Interviewer: The target is a DUF3795 domain-containing protein, with this sequence: MNNICIAPCGVICDICLGYQREKNKCVGCLSTGNKPYHCTVCSIKSCAEKKGNEELLCYDCNKFPCRRIKNLDKRYTLKYGESPIQNLNKIKEIGLQHFIEIEKKKWRCNKCGQLFCVHRELCLNCGNKNEHFPKIIN

The starting design is an 81-residue minibinder: DEDFEGYDNEELIMIFAFLMNGYSKKDFEENYDVLIDVMMFDGINPLKILRKSKNLREFLRLLYKEVKDEEVRELIRRKLQ

Computed backbone of the complex, before any changes:
């Protein structure tokens, strides 16, 4: 079982640029170690509703989906075609293990077998087009 | 080498505006959630406030006066505390 890292907000670390890259590499949202600086002060992970339990996934909060999560979800949907809220709802529905299996298949680059990056139009490893990245058609 | 790779064009514009006004990239990054929410969802352009602010604390206080969303206002309050 590979450990897909899931952020409390529903962002999948394994497809995150910070996690995949070598420069200023993120060790995962819930792991101890290096992260991009803005992730170290994340208002969602440090939310008072978690009462110091940073590992608490936001779907376990009575206020879910709160305004901060809705804002994140709208931002990710518009820019990257990915919904953290849908990720969290799916995990709640089918469990983390089955979710991991589905998401690894969904995000696997069909040319090189590595995972696409949610933040990029092209696979970081081989340059193949990320079919999940939003397109602007004129 | 500064880490600019992880930001989109809108974020980079704000980062460079911070730098041009004597602040640091870390000053932007410390306030990332607030700045993105304000720009995307409150329709406030923080660049005007940034230019007339003498320091980050004054910037945040002025921004707080403009923001209407209570959850974003709470985020700013916590940074000012």
């Amino acid at each position: 079982m590979n450990n897909i890292c899931i952020a409390p907000c529903g962002v999948i670390c394994d497809i995150c640029l910070g996690y995949q890259r070598e420069k200023n590499k993120c060790v995962g949202c819930l792991s101890t170690g290096n992260k991009p600086y803005h992730c170290t002060v994340c208002s969602i992970k440090s939310c008072a509703e978690k009462k110091g339990n940073e590992e608490l996934l936001c779907y376990d909060c009575n206020k879910f989906p709160c305004r901060r999560i809705k804002n994140l979800d709208k931002r990710y949907t518009l820019k990257y075609g990915e919904s953290p809220i849908q990720n969290l709802n799916k995990i709640k529905e089918i469990g983390l293990q089955h979710f991991i299996e589905i998401e690894k298949k969904k995000w696997r680059c069909n040319k090189c077998g590595q995972l696409f990056c949610v933040h990029r139009e092209l696979c970081l490893n081989c340059g193949n087009k990320n079919e999940h990245f939003p397109k602007i058609i004129n | 080498d500064e880490d600019f790779e992880g930001y989109d064009n809108e974020e980079l514009i704000m980062i460079f505006a911070f730098l041009m006004n004597g602040y640091s990239k870390k000053d932007f990054e410390e306030n990332y959630d607030v700045l993105i929410d304000v720009m995307m969802f409150d329709g406030i352009n923080p660049l005007k406030i940034l230019r007339k602010s003498k320091n980050l604390r004054e910037f945040l206080r002025l921004l707080y006066k403009e923001v209407k969303d209570e959850e974003v206002r709470e985020l700013i309050r916590r940074k000012l505390q």

Where does it sit on the target?

Designer: Across helices and loops rich in basic side chains, including the target's Arg21, Arg67, Arg68, Arg75 and Lys79, alongside Tyr37, His38 and Ser43. The structures and outcomes here are all predictions, with no measured affinities behind them.

Interviewer: What does D33S do to the binder?

Designer: The calculation strongly disfavors it. Binder Asp33, in helix 2, hydrogen-bonds to the side chain and backbone of target Ser43. With serine, no reliable pose emerges, perhaps because a short hydroxyl group cannot replace the carboxylate.

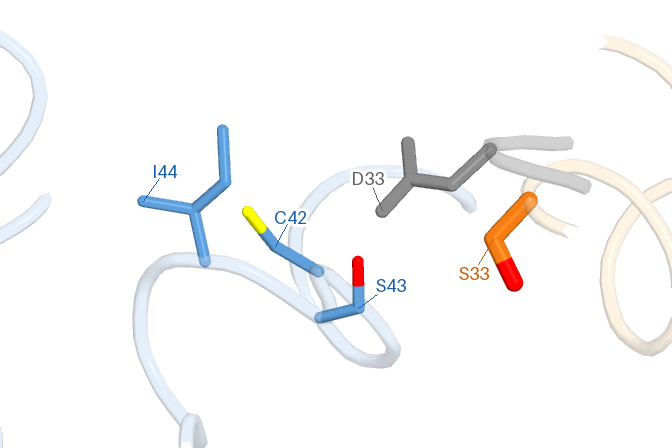
D33S near target Cys42, Ser43 and Ile44, with the old side chain gray, the new one orange and target residues blue. In every panel, a dashed line is a polar contact in that particular model; the text counts only contacts that most of the models share.

Interviewer: And E29N, on the same helix?

Designer: It is also heavily disfavored. Binder Glu29 rests against target Tyr37 and His38, whereas the mutant cannot be placed confidently. Asparagine is both shorter and neutral, so either difference could matter.

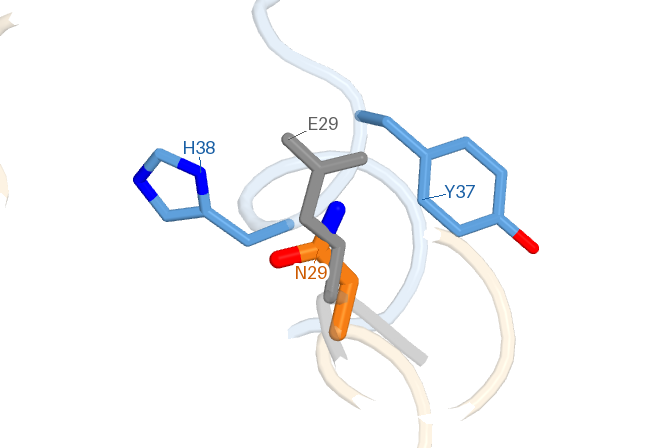
E29N beside target Tyr37 and His38.

Interviewer: How does D8Q fare?

Designer: It is disfavored by a wide margin. Asp8, in the binder's opening loop, forms a salt bridge with target Lys79. Glutamine remains polar but lacks the charge, which may explain why the pose becomes uncertain.

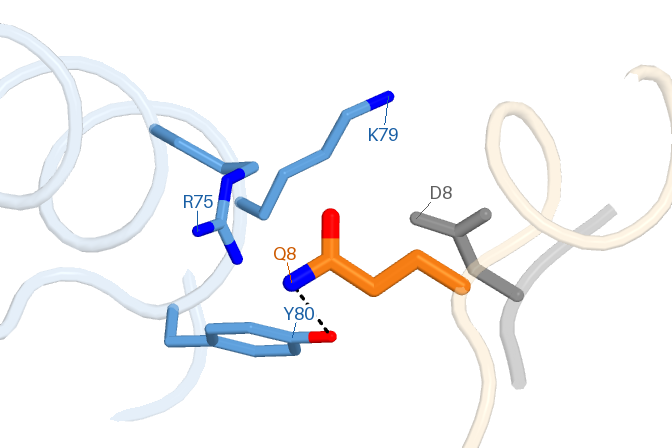
D8Q near target Arg75, Lys79 and Tyr80.

Interviewer: What about E2D?

Designer: The calculation is essentially indifferent. Binder Glu2 only grazes target Lys23, and aspartate makes no lasting contact, so little seems at stake. The starting design remains the current lead.

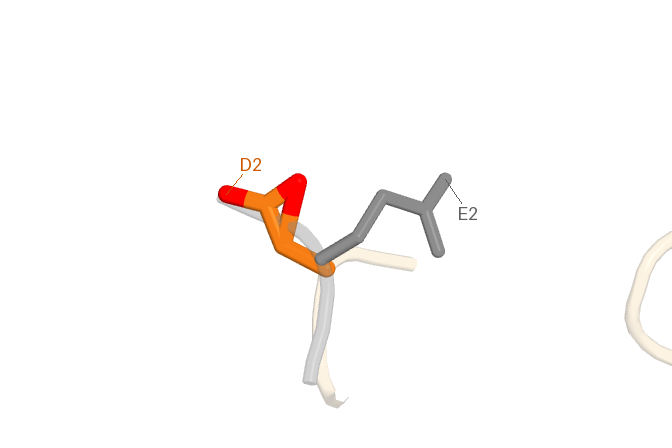
E2D, with no target residue close enough to draw.

Interviewer: And D8L?

Designer: That replacement is strongly disfavored, with no dependable pose. Leucine offers hydrophobic bulk but, like glutamine, cannot form the salt bridge to target Lys79. Together, these mutants suggest that the charge matters.

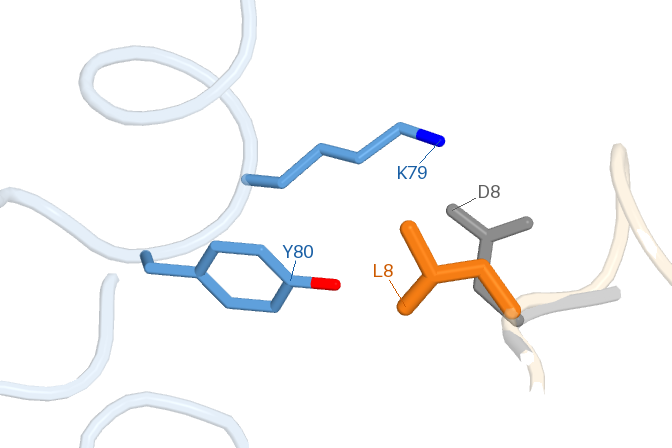
D8L laid onto the earlier design's pose, near target Lys79 and Tyr80.

Interviewer: What happens when N9E, E58S, E71D and L75F come together?

Designer: The mutant is neither favored nor disfavored to any clear degree, and is not kept. Binder positions 9 and 58 have no steady target contact before or after. In helix 5, Asp71 still touches target Arg67 but loses glutamate's hydrogen bonds to the backbone of Arg67 and Arg68. Binder Phe75 meets target Arg68, as leucine does. Opposing effects could be hidden here.

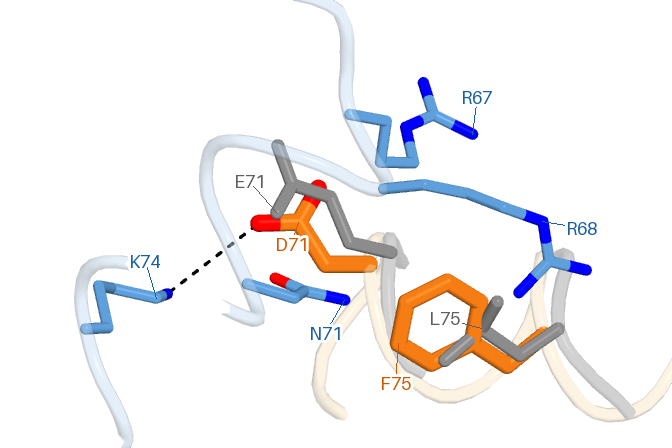
E71D and L75F near target Arg67 and Arg68, with the old binder laid onto the new pose.

Interviewer: And the combination of D1G, E5S, K26L and F41W?

Designer: The calculation sharply disfavors it and finds no convincing pose. In the current lead, Asp1 pairs with target Lys23, Glu5 has a backbone hydrogen bond with target Arg120, Lys26 lies against target Tyr37, and Phe41 meets target Asn71 and Lys74. Lost charges or tryptophan's bulk might contribute, but no single replacement can be blamed.

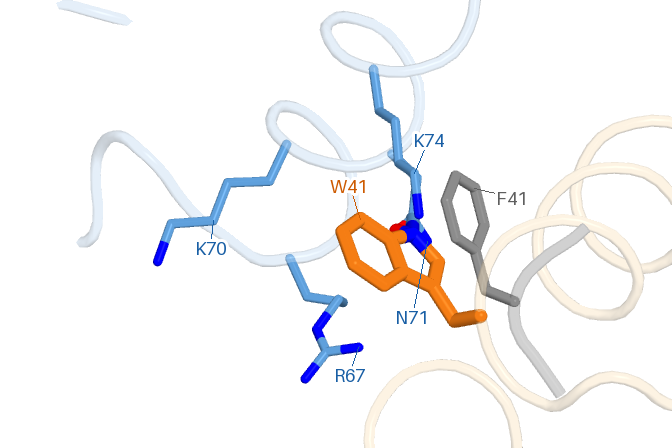
F41W near target Arg67, Lys70, Asn71 and Lys74.

Interviewer: What does E29D do?

Designer: It is favored by the calculation and becomes the current lead. Binder Asp29 keeps the contacts with target Tyr37 and His38. Elsewhere, binder Glu5 gains a salt bridge to target Arg21, while binder Asp37 loses its hydrogen bond to target Asn71. Since the similarly sized asparagine fares so poorly, this position seems to prefer a side chain both short and acidic.

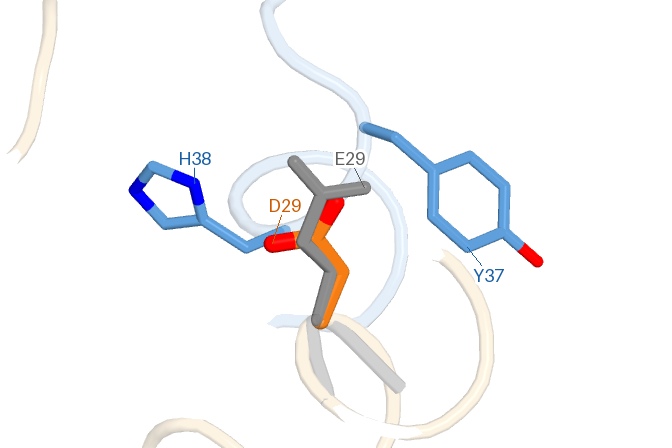
E29D beside target Tyr37 and His38.

Interviewer: How about D3E?

Designer: It is heavily disfavored. Binder Asp3 forms a salt bridge with target Arg21 and nestles against target Asn24, hydrogen-bonding to it. Glutamate preserves the charge yet gives no reliable pose, suggesting that its extra length spoils the fit.

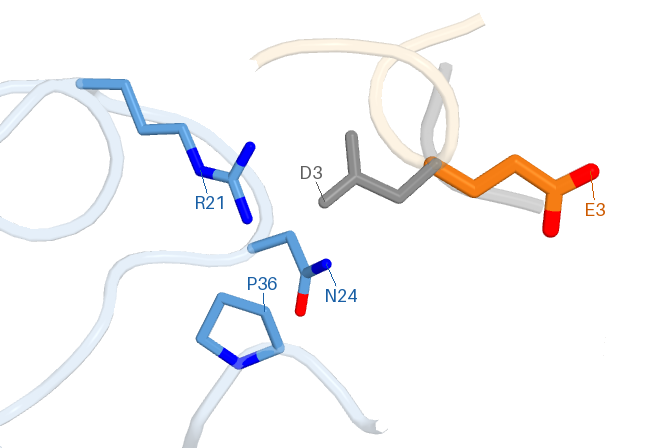
D3E near target Arg21, Asn24 and Pro36.

Interviewer: And L75F on its own?

Designer: The calculation disfavors it. In the current lead, Leu75 only brushes target Ser43 and Arg68, while phenylalanine presses against both. Contacts shift elsewhere: binder Tyr32 gains a hydrogen bond to target Arg75, for example, but binder Phe41 leaves target Lys74. The ring may improve local packing at a cost to the wider fit.

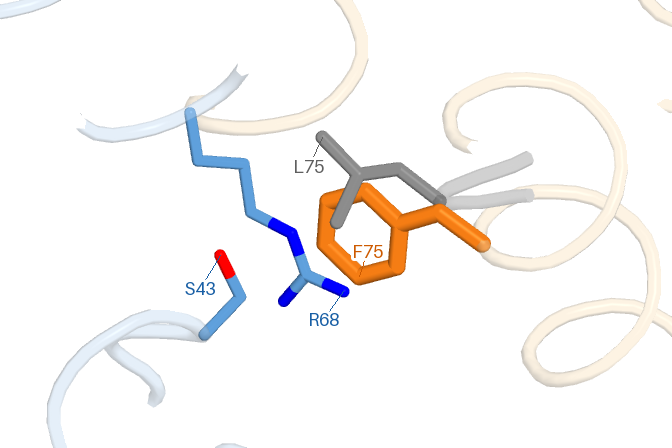
L75F beside target Ser43 and Arg68.

Interviewer: What comes of D69E?

Designer: This mutant is disfavored too. Asp69, in a binder loop, makes a salt bridge with target Arg67. Glutamate still touches that arginine but loses the bridge, and binder Asp37 slips off target Asn71. The longer side chain probably misplaces the charge.

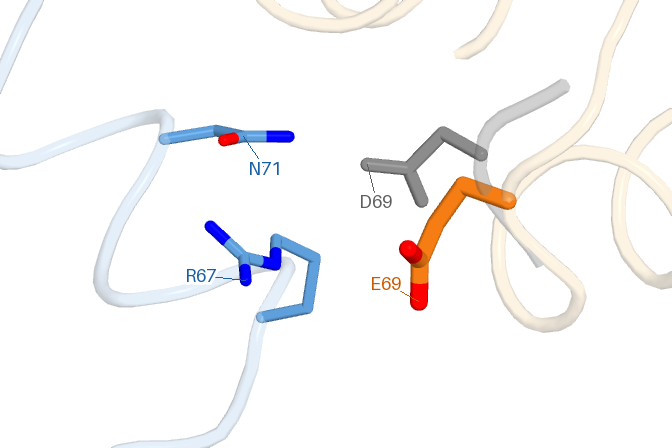
D69E near target Arg67 and Asn71.

Interviewer: What about D3N, E5K, D29N and E30K together?

Designer: They are strongly disfavored, leaving no trustworthy pose. In the current lead, Asp3 and Glu5 pair with target Arg21, while Asp29 and Glu30 contact target Tyr37. Neutralizing or reversing these charges plausibly suits a basic surface poorly, though the individual effects cannot be separated.

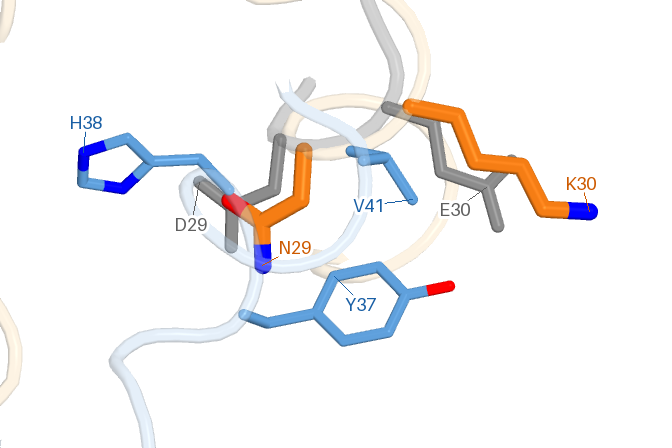
D29N and E30K laid onto the earlier design's pose, near target Tyr37, His38 and Val41.

Interviewer: And D69N?

Designer: The calculation disfavors it. Asparagine loses the salt bridge to target Arg67 and has no stable target contact, although binder Asp37 regains its hydrogen bond to target Asn71. Taken with the glutamate mutant, this suggests that binder position 69 needs both aspartate's charge and its length.

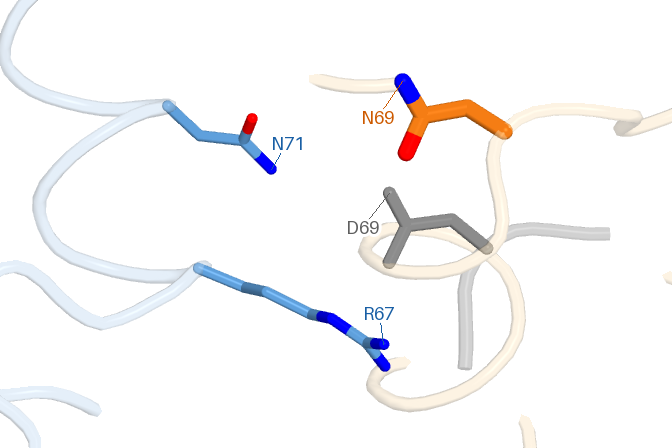
D69N near target Arg67 and Asn71.

Interviewer: How does a mutant with D1G, I36V, D37N and R78A compare?

Designer: It is favored, and all four replacements pass into the current lead. Binder position 1 has no steady contact in either design, and Val36 leans on target Arg75 as isoleucine does. Binder Asn37 gives up aspartate's salt bridge to target Arg68 and only skims target Asn71, while Ala78 drops a glancing contact with target Ala48. The contacts do not explain the gain, and no replacement can take sole credit.

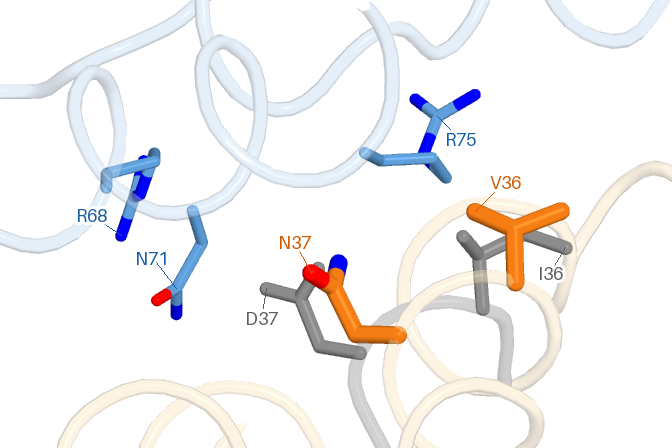
D37N and I36V near target Arg68, Asn71 and Arg75.

Interviewer: What does Y32V do?

Designer: The calculation disfavors it by a large margin. Binder Tyr32 lies against target His38, and with valine the pose is uncertain. A small, branched side chain probably cannot supply the ring's broad surface, and valine is also a poor helix former.

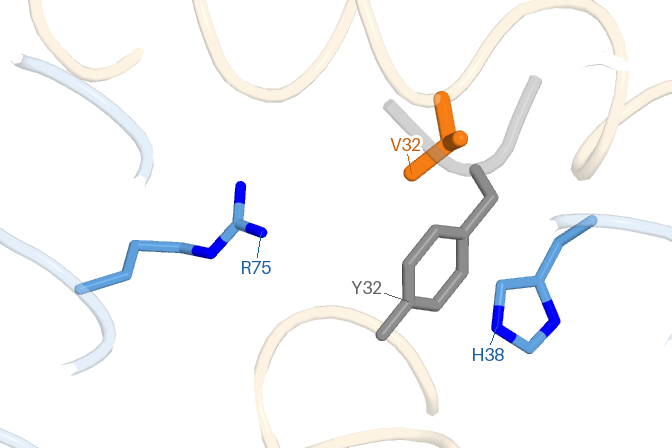
Y32V near target His38 and Arg75.

Interviewer: And E30D?

Designer: This replacement is favored and joins the current lead. Binder Asp30 touches target Tyr37 and hydrogen-bonds to it, just as glutamate does. The shorter side chain may sacrifice less flexibility in doing so, but the unchanged contacts leave the reason open.

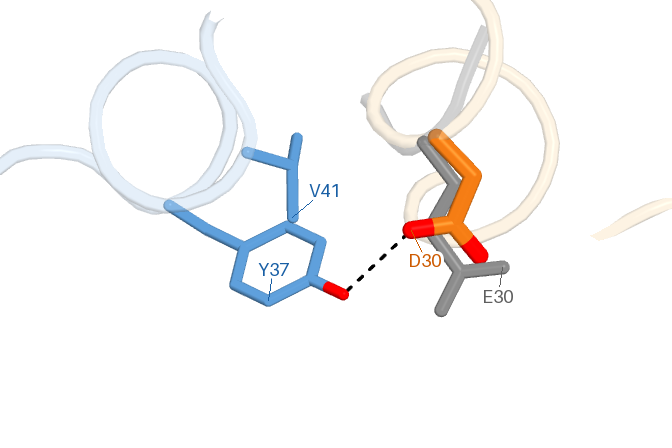
E30D beside target Tyr37 and Val41.

Interviewer: What happens with D29E, which restores the starting residue?

Designer: It is disfavored by the calculation. Binder Glu29 keeps contact with target Tyr37 but loses His38, and the salt bridge between binder Glu5 and target Arg21 disappears. That bridge arrives with Asp29 and leaves with it, suggesting that the shorter acid helps seat the opening loop.

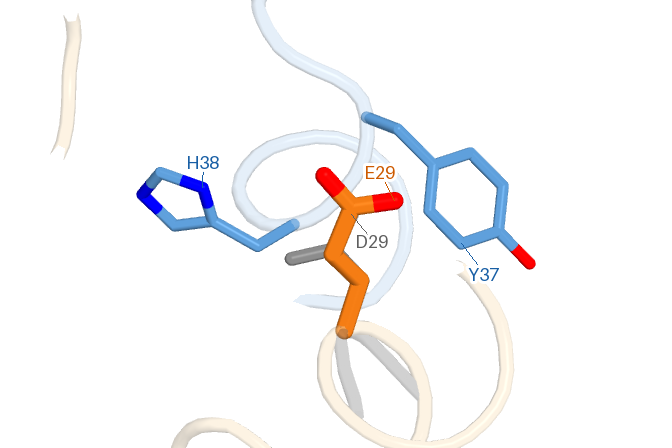
D29E beside target Tyr37 and His38.

Interviewer: Which design comes out best overall?

Designer: The one carrying D1G, E29D, E30D, I36V, D37N and R78A. The calculation strongly favors it over the start and predicts its interface with confidence. Its sequence is: GEDFEGYDNEELIMIFAFLMNGYSKKDFDDNYDVLVNVMMFDGINPLKILRKSKNLREFLRLLYKEVKDEEVRELIRAKLQ

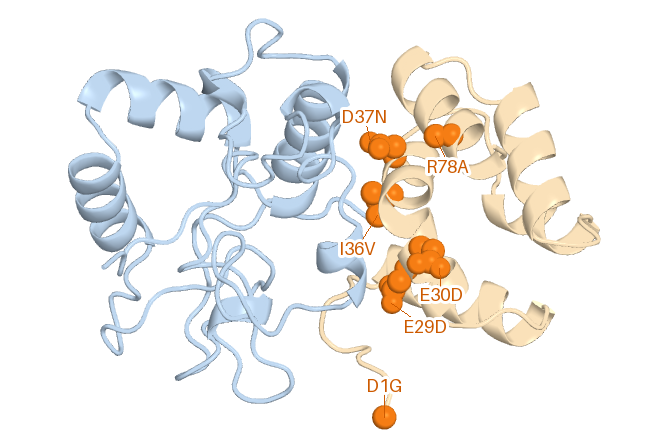
The final complex, with the target pale blue, the binder pale orange and side chains that differ from the start as orange spheres.

Interviewer: So what does this target want from a binder?

Designer: The predictions favor precisely placed acids. In the binder's loops, that means Asp3 facing target Arg21, Asp8 facing Lys79 and Asp69 facing Arg67. The final model adds support from binder Glu5 at target Arg21, Glu10 and Glu11 at Lys79, and Glu71 at Arg68, though no mutant isolates these.

Along binder helix 2, they favor short acids at positions 29 and 30 against target Tyr37, the ring of Tyr32 against target His38, and Asp33 hydrogen-bonded to target Ser43. Binder Val36 and Met40 supply nonpolar contact with target Arg75.

They argue against removing the charge at binder positions 8, 29, 33 or 69, using glutamate for aspartate at 3, 29, 30 or 69, shrinking Tyr32 to valine, or putting phenylalanine alone at 75. For predicted binding to this surface, an acid's reach matters as well as its charge.